Minibinder variants against a putative restriction endonuclease domain-containing protein

Target sequence: MLITKPRFQTFAEYLQYEDNSEESYELFNGELVEMPPESGLNFQIANRLFLVFALMLGTDRVRGHGLELEVRGEPKNRYPDLTIIREEHIQLLSQRNTILLSMSPPLLVLEVVSPGEIQRERDYIAKRIQYQDCGIPEYWIVDPQTQTILVLELRGNTYTKIGNFSNDDLVKSPGFKELNLKVFDVFNS

Starting binder sequence: SELDEDFPDKSLNAQFRKILELIFKIYRAAVESGDDNFVKLVDFLSDRYGFDIKGKTKFELFIDGLVFVLKNATRAFFAELYEFIKKLLQ

Predicted starting complex, target first:
């Protein structure tokens, strides 16, 4: 028998729902939208970046694609490819790996762009607006098609471009100045 | 399968993250107390999967080992590696 997914008007209503599935959902205009499977290329790129930050900060401070982030707008939640969380989040997320709007924002969110113009527009525009509204200090767009890393820093209420790094550039992170990462190594290791 | 209930069975990302956490724990124990488990883990990767250990320091083995585990990411590899680590820590 098919099981019809319920509808929810708020993220808080969705959080009370437990269907025992291991599926990740976005709540979009009251409907649960199942997230697509991760591509093999994006898996490698995202986890190279995960390793870099985990070596710097410890594995407790870095979350992969399984972290759910409440946002304003539609969908009401996102699953960033990588998130650097704050020390206070470690304990708060022990029961559910979800950062709520009522919590402080994470320090950095990163997306690895999937192929396609719709996906590019989503990462460069739609998610940028949502993450900006959350007050997330730093947003990275990692683009395998252009082999570039765009670093945005929140200044006031607006993301300002730090740089769009490529080739043998070292990625400059305002929040993580000790970072020693060449763009080439993200895409070609 | 006799996988631990703490080992995720649907997400390759979750499996990688759990294995990474365990490798960090094993390496830290080797550095802080001389625990043998890191050497055993490195030997397992070398013997079973051809991980190159020649001429490398413990720190180099740790870094290269993490990269090796990521490069060889499959559900079968992660399941076998997790089972080995689980037995190692018991």
């Amino acid at each position: 028998m098919l099981i019809t997914k319920p509808r929810f008007q708020t993220f808080a209503e969705y959080l009370q729902y437990e269907d025992n599935s291991e599926e990740s959902y976005e709540l979009f205009n009251g409907e649960l939208v199942e997230m697509p499977p991760e591509s093999g290329l994006n898996f490698q790129i995202a986890n190279r970046l995960f390793l870099v930050f985990a070596l710097m900060l410890g594995t407790d401070r870095v979350r992969g694609h399984g972290l759910e982030l409440e946002v304003r707008g539609e969908p009401k939640n996102r699953y960033p490819d990588l998130t650097i969380i704050r020390e206070e989040h470690i304990q708060l997320l022990s029961q559910r790996n979800t950062i709520l709007l009522s919590m402080s924002p994470p320090l950095l969110v990163l997306e690895v762009v999937s192929p396609g113009e719709i996906q590019r527009e989503r990462d460069y525009i739609a998610k940028r607006i949502q993450y900006q509204d959350c007050g997330i200090p730093e947003y990275w767009i990692v683009d395998p098609q252009t082999q570039t890393i765009l670093v945005l820093e929140l200044r006031g209420n607006t993301y300002t471009k730090i740089g769009n790094f490529s080739n043998d550039d070292l990625v400059k992170s305002p929040g993580f100045k000790e970072l020693n990462l060449k763009v080439f190594d993200v895409f070609n290791s | 399968s006799e996988l631990d209930e703490d080992f995720p069975d649907k997400s390759l990302n979750a499996q990688f993250r759990k294995i990474l956490e365990l490798i960090f724990k094993i390496y830290r124990a080797a550095v802080e107390s001389g625990d043998d488990n890191f050497v055993k883990l490195v030997d397992f990767l070398s013997d079973r999967y051809g991980f190159d250990i020649k001429g490398k320091t413990k720190f180099e083995l740790f870094i290269d080992g993490l990269v090796f585990v990521l490069k060889n990411a499959t559900r079968a590899f992660f399941a076998e590696l997790y089972e080995f680590i689980k037995k190692l820590l018991q």

All structures and binding outcomes described here are computed predictions, not measurements.

1. L12V yields a binder that is predicted to grip the target less firmly than the parent sequence, here the starting design. L12, in the binder's second helix, rests against target F43. With valine there, the binder cannot be placed on the target with confidence. A plausible reading is that the shorter, beta-branched side chain reaches the aromatic ring poorly and suits the helix less well. L12 stays.

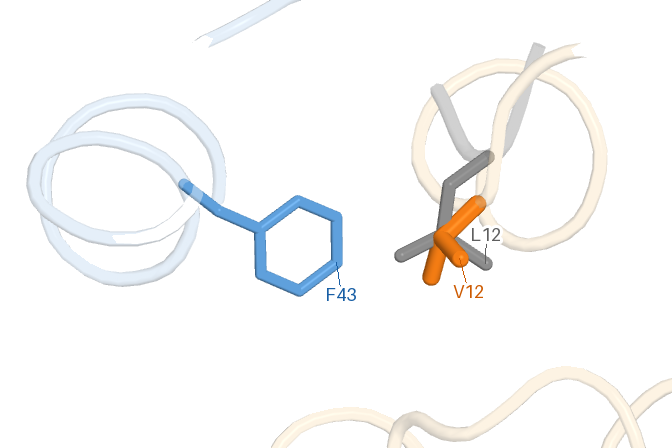
L12V beside target F43, with the old side chain in gray, the new one in orange and the target residue in blue. In every panel, a dashed line is a polar contact in that particular model; some don't hold up in repeat predictions, and the text doesn't count them.

2. Predicted affinity after L70Y stands far below that of the parent sequence. L70, in the binder's fourth helix, nestles among target F43, Q44, N47, R48 and L51, and also makes a backbone hydrogen bond with Q44. The tyrosine variant has no reliable bound arrangement, probably because a large, rigid ring with a polar tip does not fit so enclosed a site. The substitution is dropped.

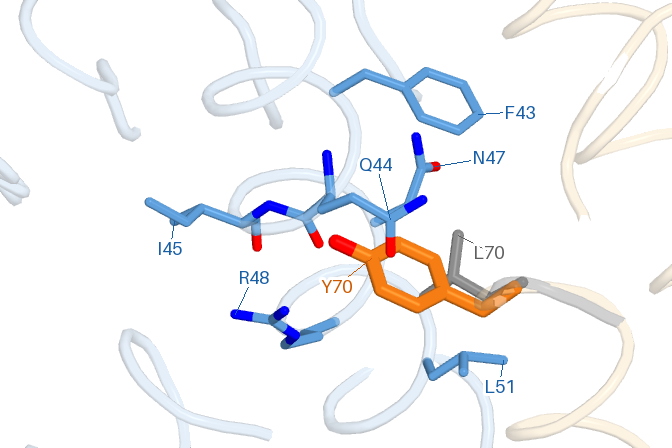
L70Y laid onto the parent's pose, with target F43, Q44, I45, N47, R48 and L51.

3. If E21S is introduced, the predicted verdict for binding is improvement over the parent sequence. E21, in binder helix 2, only grazes target T59, and serine makes no lasting contact with the target. The substitution removes a long, negatively charged side chain from the rim of the interface, but the contacts do not explain the gain. E21S is carried forward.

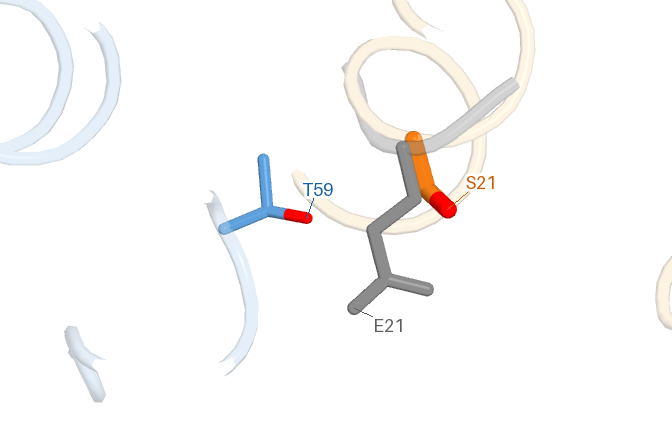
E21S shown with target T59.

4. V67F gives a binder that is expected to hold the target far more firmly than the parent sequence does. V67, in binder helix 4, scarcely reaches target L51, whereas phenylalanine lies against both L51 and L55. The larger side chain probably fills space that valine leaves open, burying more of these nonpolar target residues. Elsewhere, binder R17 gains a hydrogen bond to target N47 and loses contact with G64, binder F24 leaves target A54, and binder D9 is no longer near the like charge of target E22. V67F joins the parent sequence.

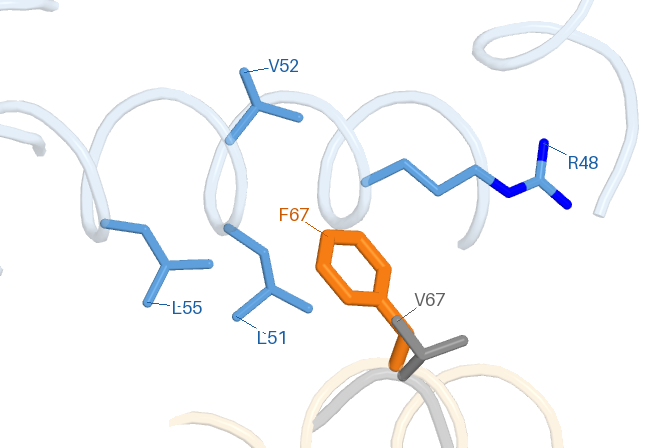
V67F with target R48, L51, V52 and L55.

5. Computed affinity after L70Y, now tried with S21 and F67 in place, falls far below that of the parent sequence. Binder L70 still sits among target F43, Q44, N47, R48 and L51, with its backbone hydrogen bond intact, and tyrosine again leaves the binder's placement uncertain. The added packing one helical turn away evidently cannot make up for the change. L70 is retained.

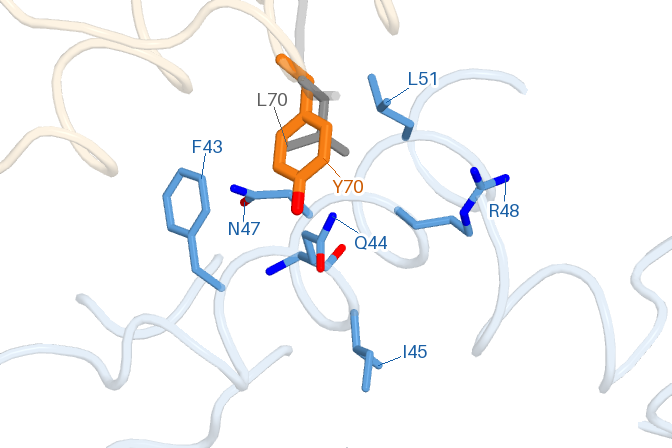
L70Y among target F43, Q44, I45, N47, R48 and L51.

6. With I63V introduced, the prediction is for better binding than in the parent sequence. Isoleucine at this position in binder helix 4 contacts target L55, and so does valine, which is one carbon smaller but still branched and nonpolar. It may fit more comfortably beside the bulky binder F67, although the unchanged contact does not establish a reason. I63V is kept.

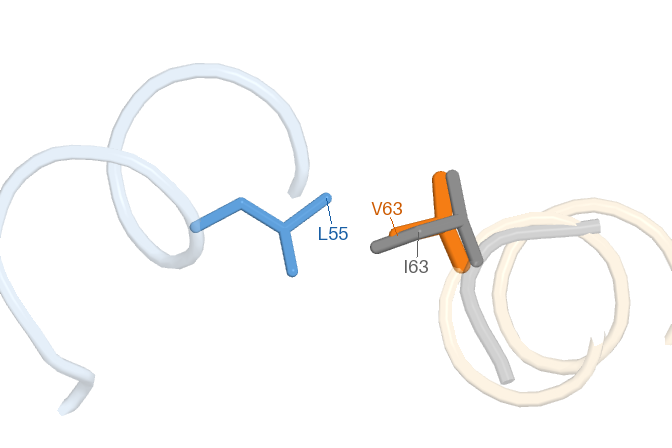
I63V next to target L55.

7. D9S yields a binder whose modelled grip is about as firm as that of the parent sequence. D9 lies in a binder loop and, in the starting design, comes close to the similarly negative target E22. In the current parent it has no persistent target contact, and neither does serine, so there is probably little repulsion to relieve. D9 stays.

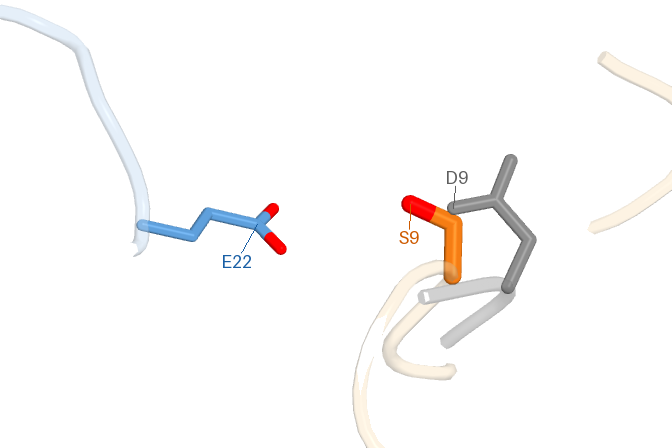
D9S shown with target E22.

8. Affinity after L70D is predicted to stand far below that of the parent sequence. Leucine's close fit against target F43, Q44, N47, R48 and L51 gives way to a complex that cannot be modelled with confidence. Aspartate might seem a partner for target R48, but it offers little nonpolar surface, and its charge is costly to bury beside F43 and L51. Together with the tyrosine variants, this suggests that the site needs both leucine's shape and its hydrophobicity. The substitution is set aside.

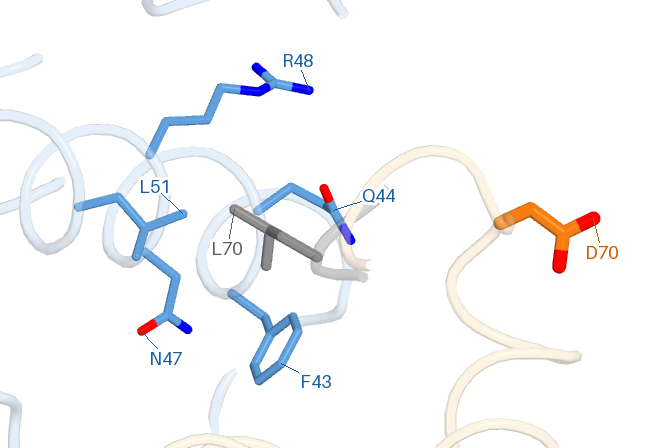
L70D laid onto the parent's pose, with target F43, Q44, N47, R48 and L51.

9. If L20V is introduced, the computed verdict is an improvement on the parent sequence. L20, in binder helix 2, presses against target F50 and L51, and valine keeps both contacts. One turn away, binder R17 regains its contact with target G64 and gives up its hydrogen bond to N47. The smaller side chain may let the helix settle differently on this nonpolar patch, though the contacts alone do not show why that helps. L20V is carried forward.

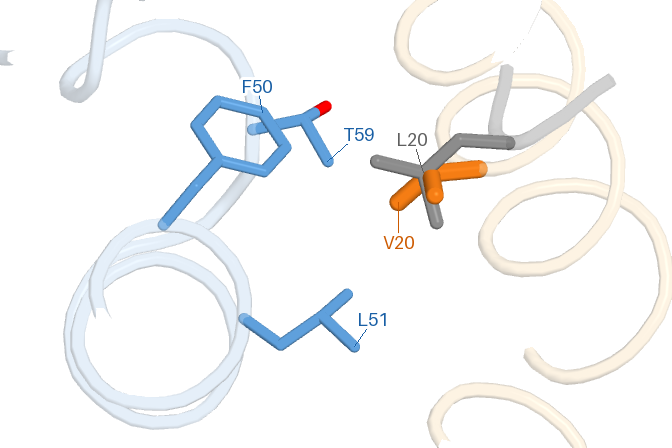
L20V with target F50, L51 and T59.

10. K10A produces a binder that is predicted to hold the target about as firmly as the parent sequence does. K10, in a binder loop, leans on target E22, while alanine has no stable contact. Lysine and glutamate carry opposite charges, but such pairings between loops are often flexible and screened by water, which may be why this one is dispensable. The parent keeps K10.

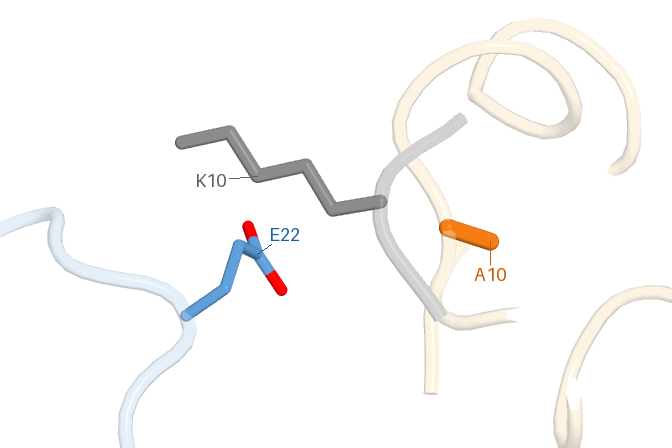
K10A beside target E22.

11. Expected affinity after S21E stands level with that of the parent sequence. The substitution restores the starting residue in binder helix 2: serine just brushes target T59, and glutamate packs against it. The earlier advantage of serine does not reappear with V20, V63 and F67 present, which suggests that the effect of this position depends on the rest of the interface. S21 remains.

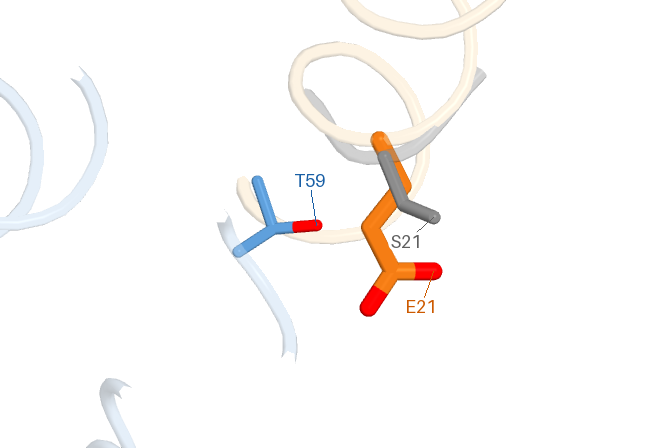
S21E next to target T59.

12. When F67Y is introduced, predicted binding is essentially unchanged from the parent sequence. Binder F67 now rests on target R48 and L51, while tyrosine keeps only the L51 contact. An aromatic ring against L51 appears to be the useful feature, since both residues supply it and the original valine does not. The added hydroxyl brings no evident benefit, and F67 stays.

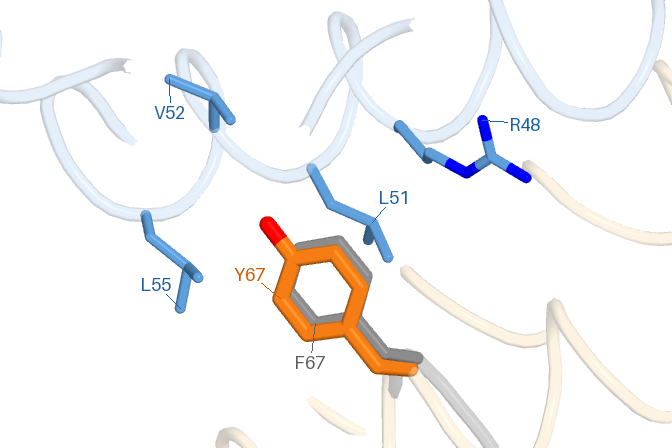
F67Y with target R48, L51, V52 and L55.

13. S21K yields a binder with much the same computed grip as the parent sequence. Lysine extends from binder helix 2 to lie against target T59, which serine only skims. Glutamate makes the same contact with the opposite charge and fares alike, so neither charge nor closer contact with T59 seems to matter much in this background. S21K is not adopted.

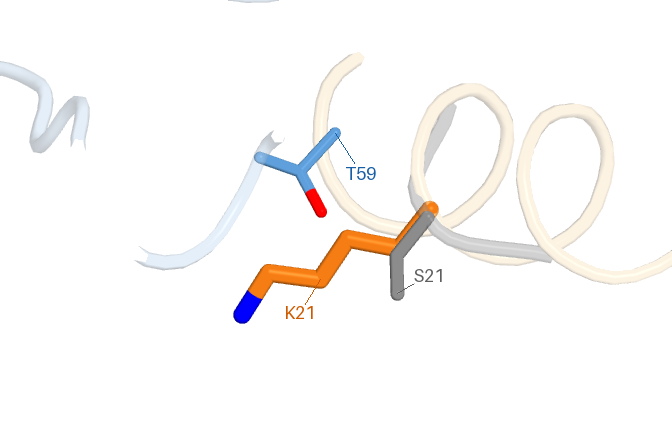
S21K beside target T59.

14. Modelled affinity after L12F is about level with that of the parent sequence. Leucine and phenylalanine at this position in binder helix 2 both meet target F43. There is apparently room for a larger side chain, but pairing two aromatic rings seems to add nothing to the cover that leucine already provides. L12 is retained.

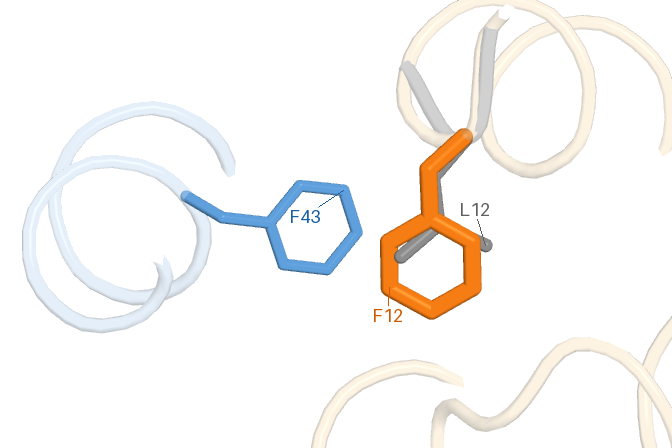
L12F next to target F43.

15. If K71G is introduced, the predicted verdict is no real change from the parent sequence. K71, in binder helix 4, makes only glancing contact with target Q44, as does glycine. The lysine side chain appears to contribute little, despite being next to binder L70. Glycine usually destabilizes helices, but no such cost is apparent in this outcome. K71 stays.

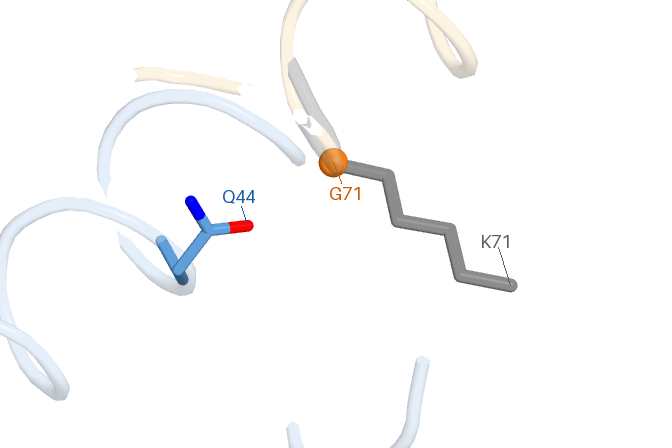
K71G shown with target Q44.

16. L12R gives a binder that is expected to grip about as firmly as the parent sequence. Arginine keeps leucine's contact with target F43, and binder F78 now also reaches that ring. Arginine's long stem and flat charged group can both lie against an aromatic face. With leucine, phenylalanine and arginine all tolerated, reach may matter more than exact chemistry here, although the shorter valine is tested only in the starting design. L12R is not carried forward.

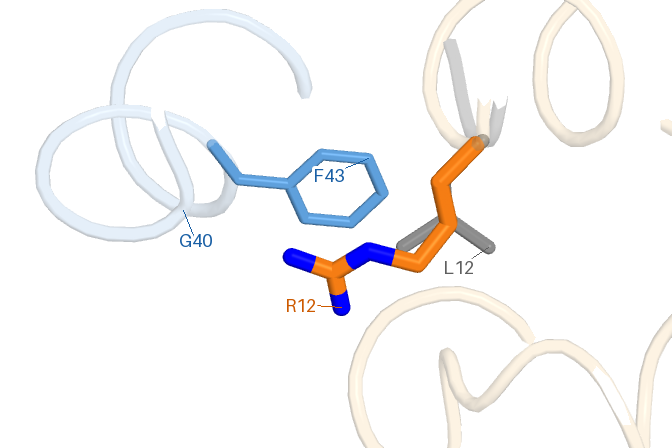
L12R with target G40 and F43.

The best design overall is L20V/E21S/I63V/V67F. It has a confidently modelled interface and is predicted to bind far better than the starting design.

Final binder sequence: SELDEDFPDKSLNAQFRKIVSLIFKIYRAAVESGDDNFVKLVDFLSDRYGFDIKGKTKFELFVDGLFFVLKNATRAFFAELYEFIKKLLQ

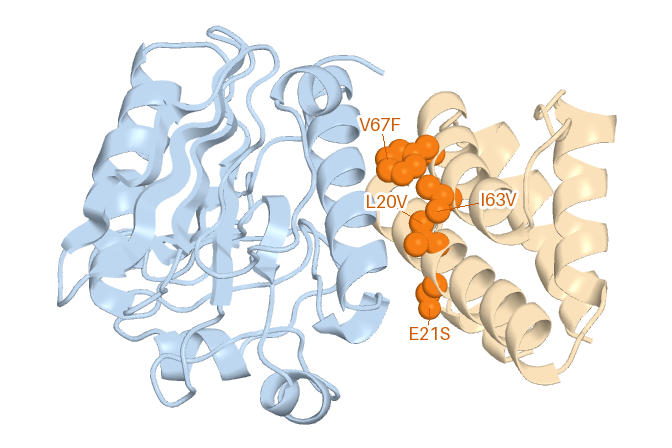
The whole final complex, with the target in pale blue, the binder in pale orange and the side chains that differ from the start as orange spheres.

Against this target, the predictions favor a binder that lays two helices over the nonpolar surface formed by target F43, F50, L51 and L55. In binder helix 4, they favor leucine at position 70, enclosed by target F43, Q44, N47, R48 and L51, and an aromatic ring at position 67 against target L51. Valine is preferred to isoleucine at binder position 63, where it joins F62 and L66 in covering target L55.

In binder helix 2, the predictions favor valine over leucine at position 20, facing target F50 and L51, and a side chain at position 12 long enough to reach target F43. Binder N13 forms hydrogen bonds to target E38 and N47, while binder F16 and F24 extend the nonpolar face. These three are never varied, so their importance is inferred from the modelled structure alone.

The changes to avoid are tyrosine or aspartate at binder position 70, a return to valine at 67, and probably valine at 12. Substitutions at the peripheral binder positions 9, 10 and 71 make little predicted difference, and serine at 21 helps only in the starting background. Overall, the predictions favor matching the size of each nonpolar side chain to its site: larger at position 67, where the starting residue falls short of the target, and a little smaller at 20 and 63, where it already makes contact.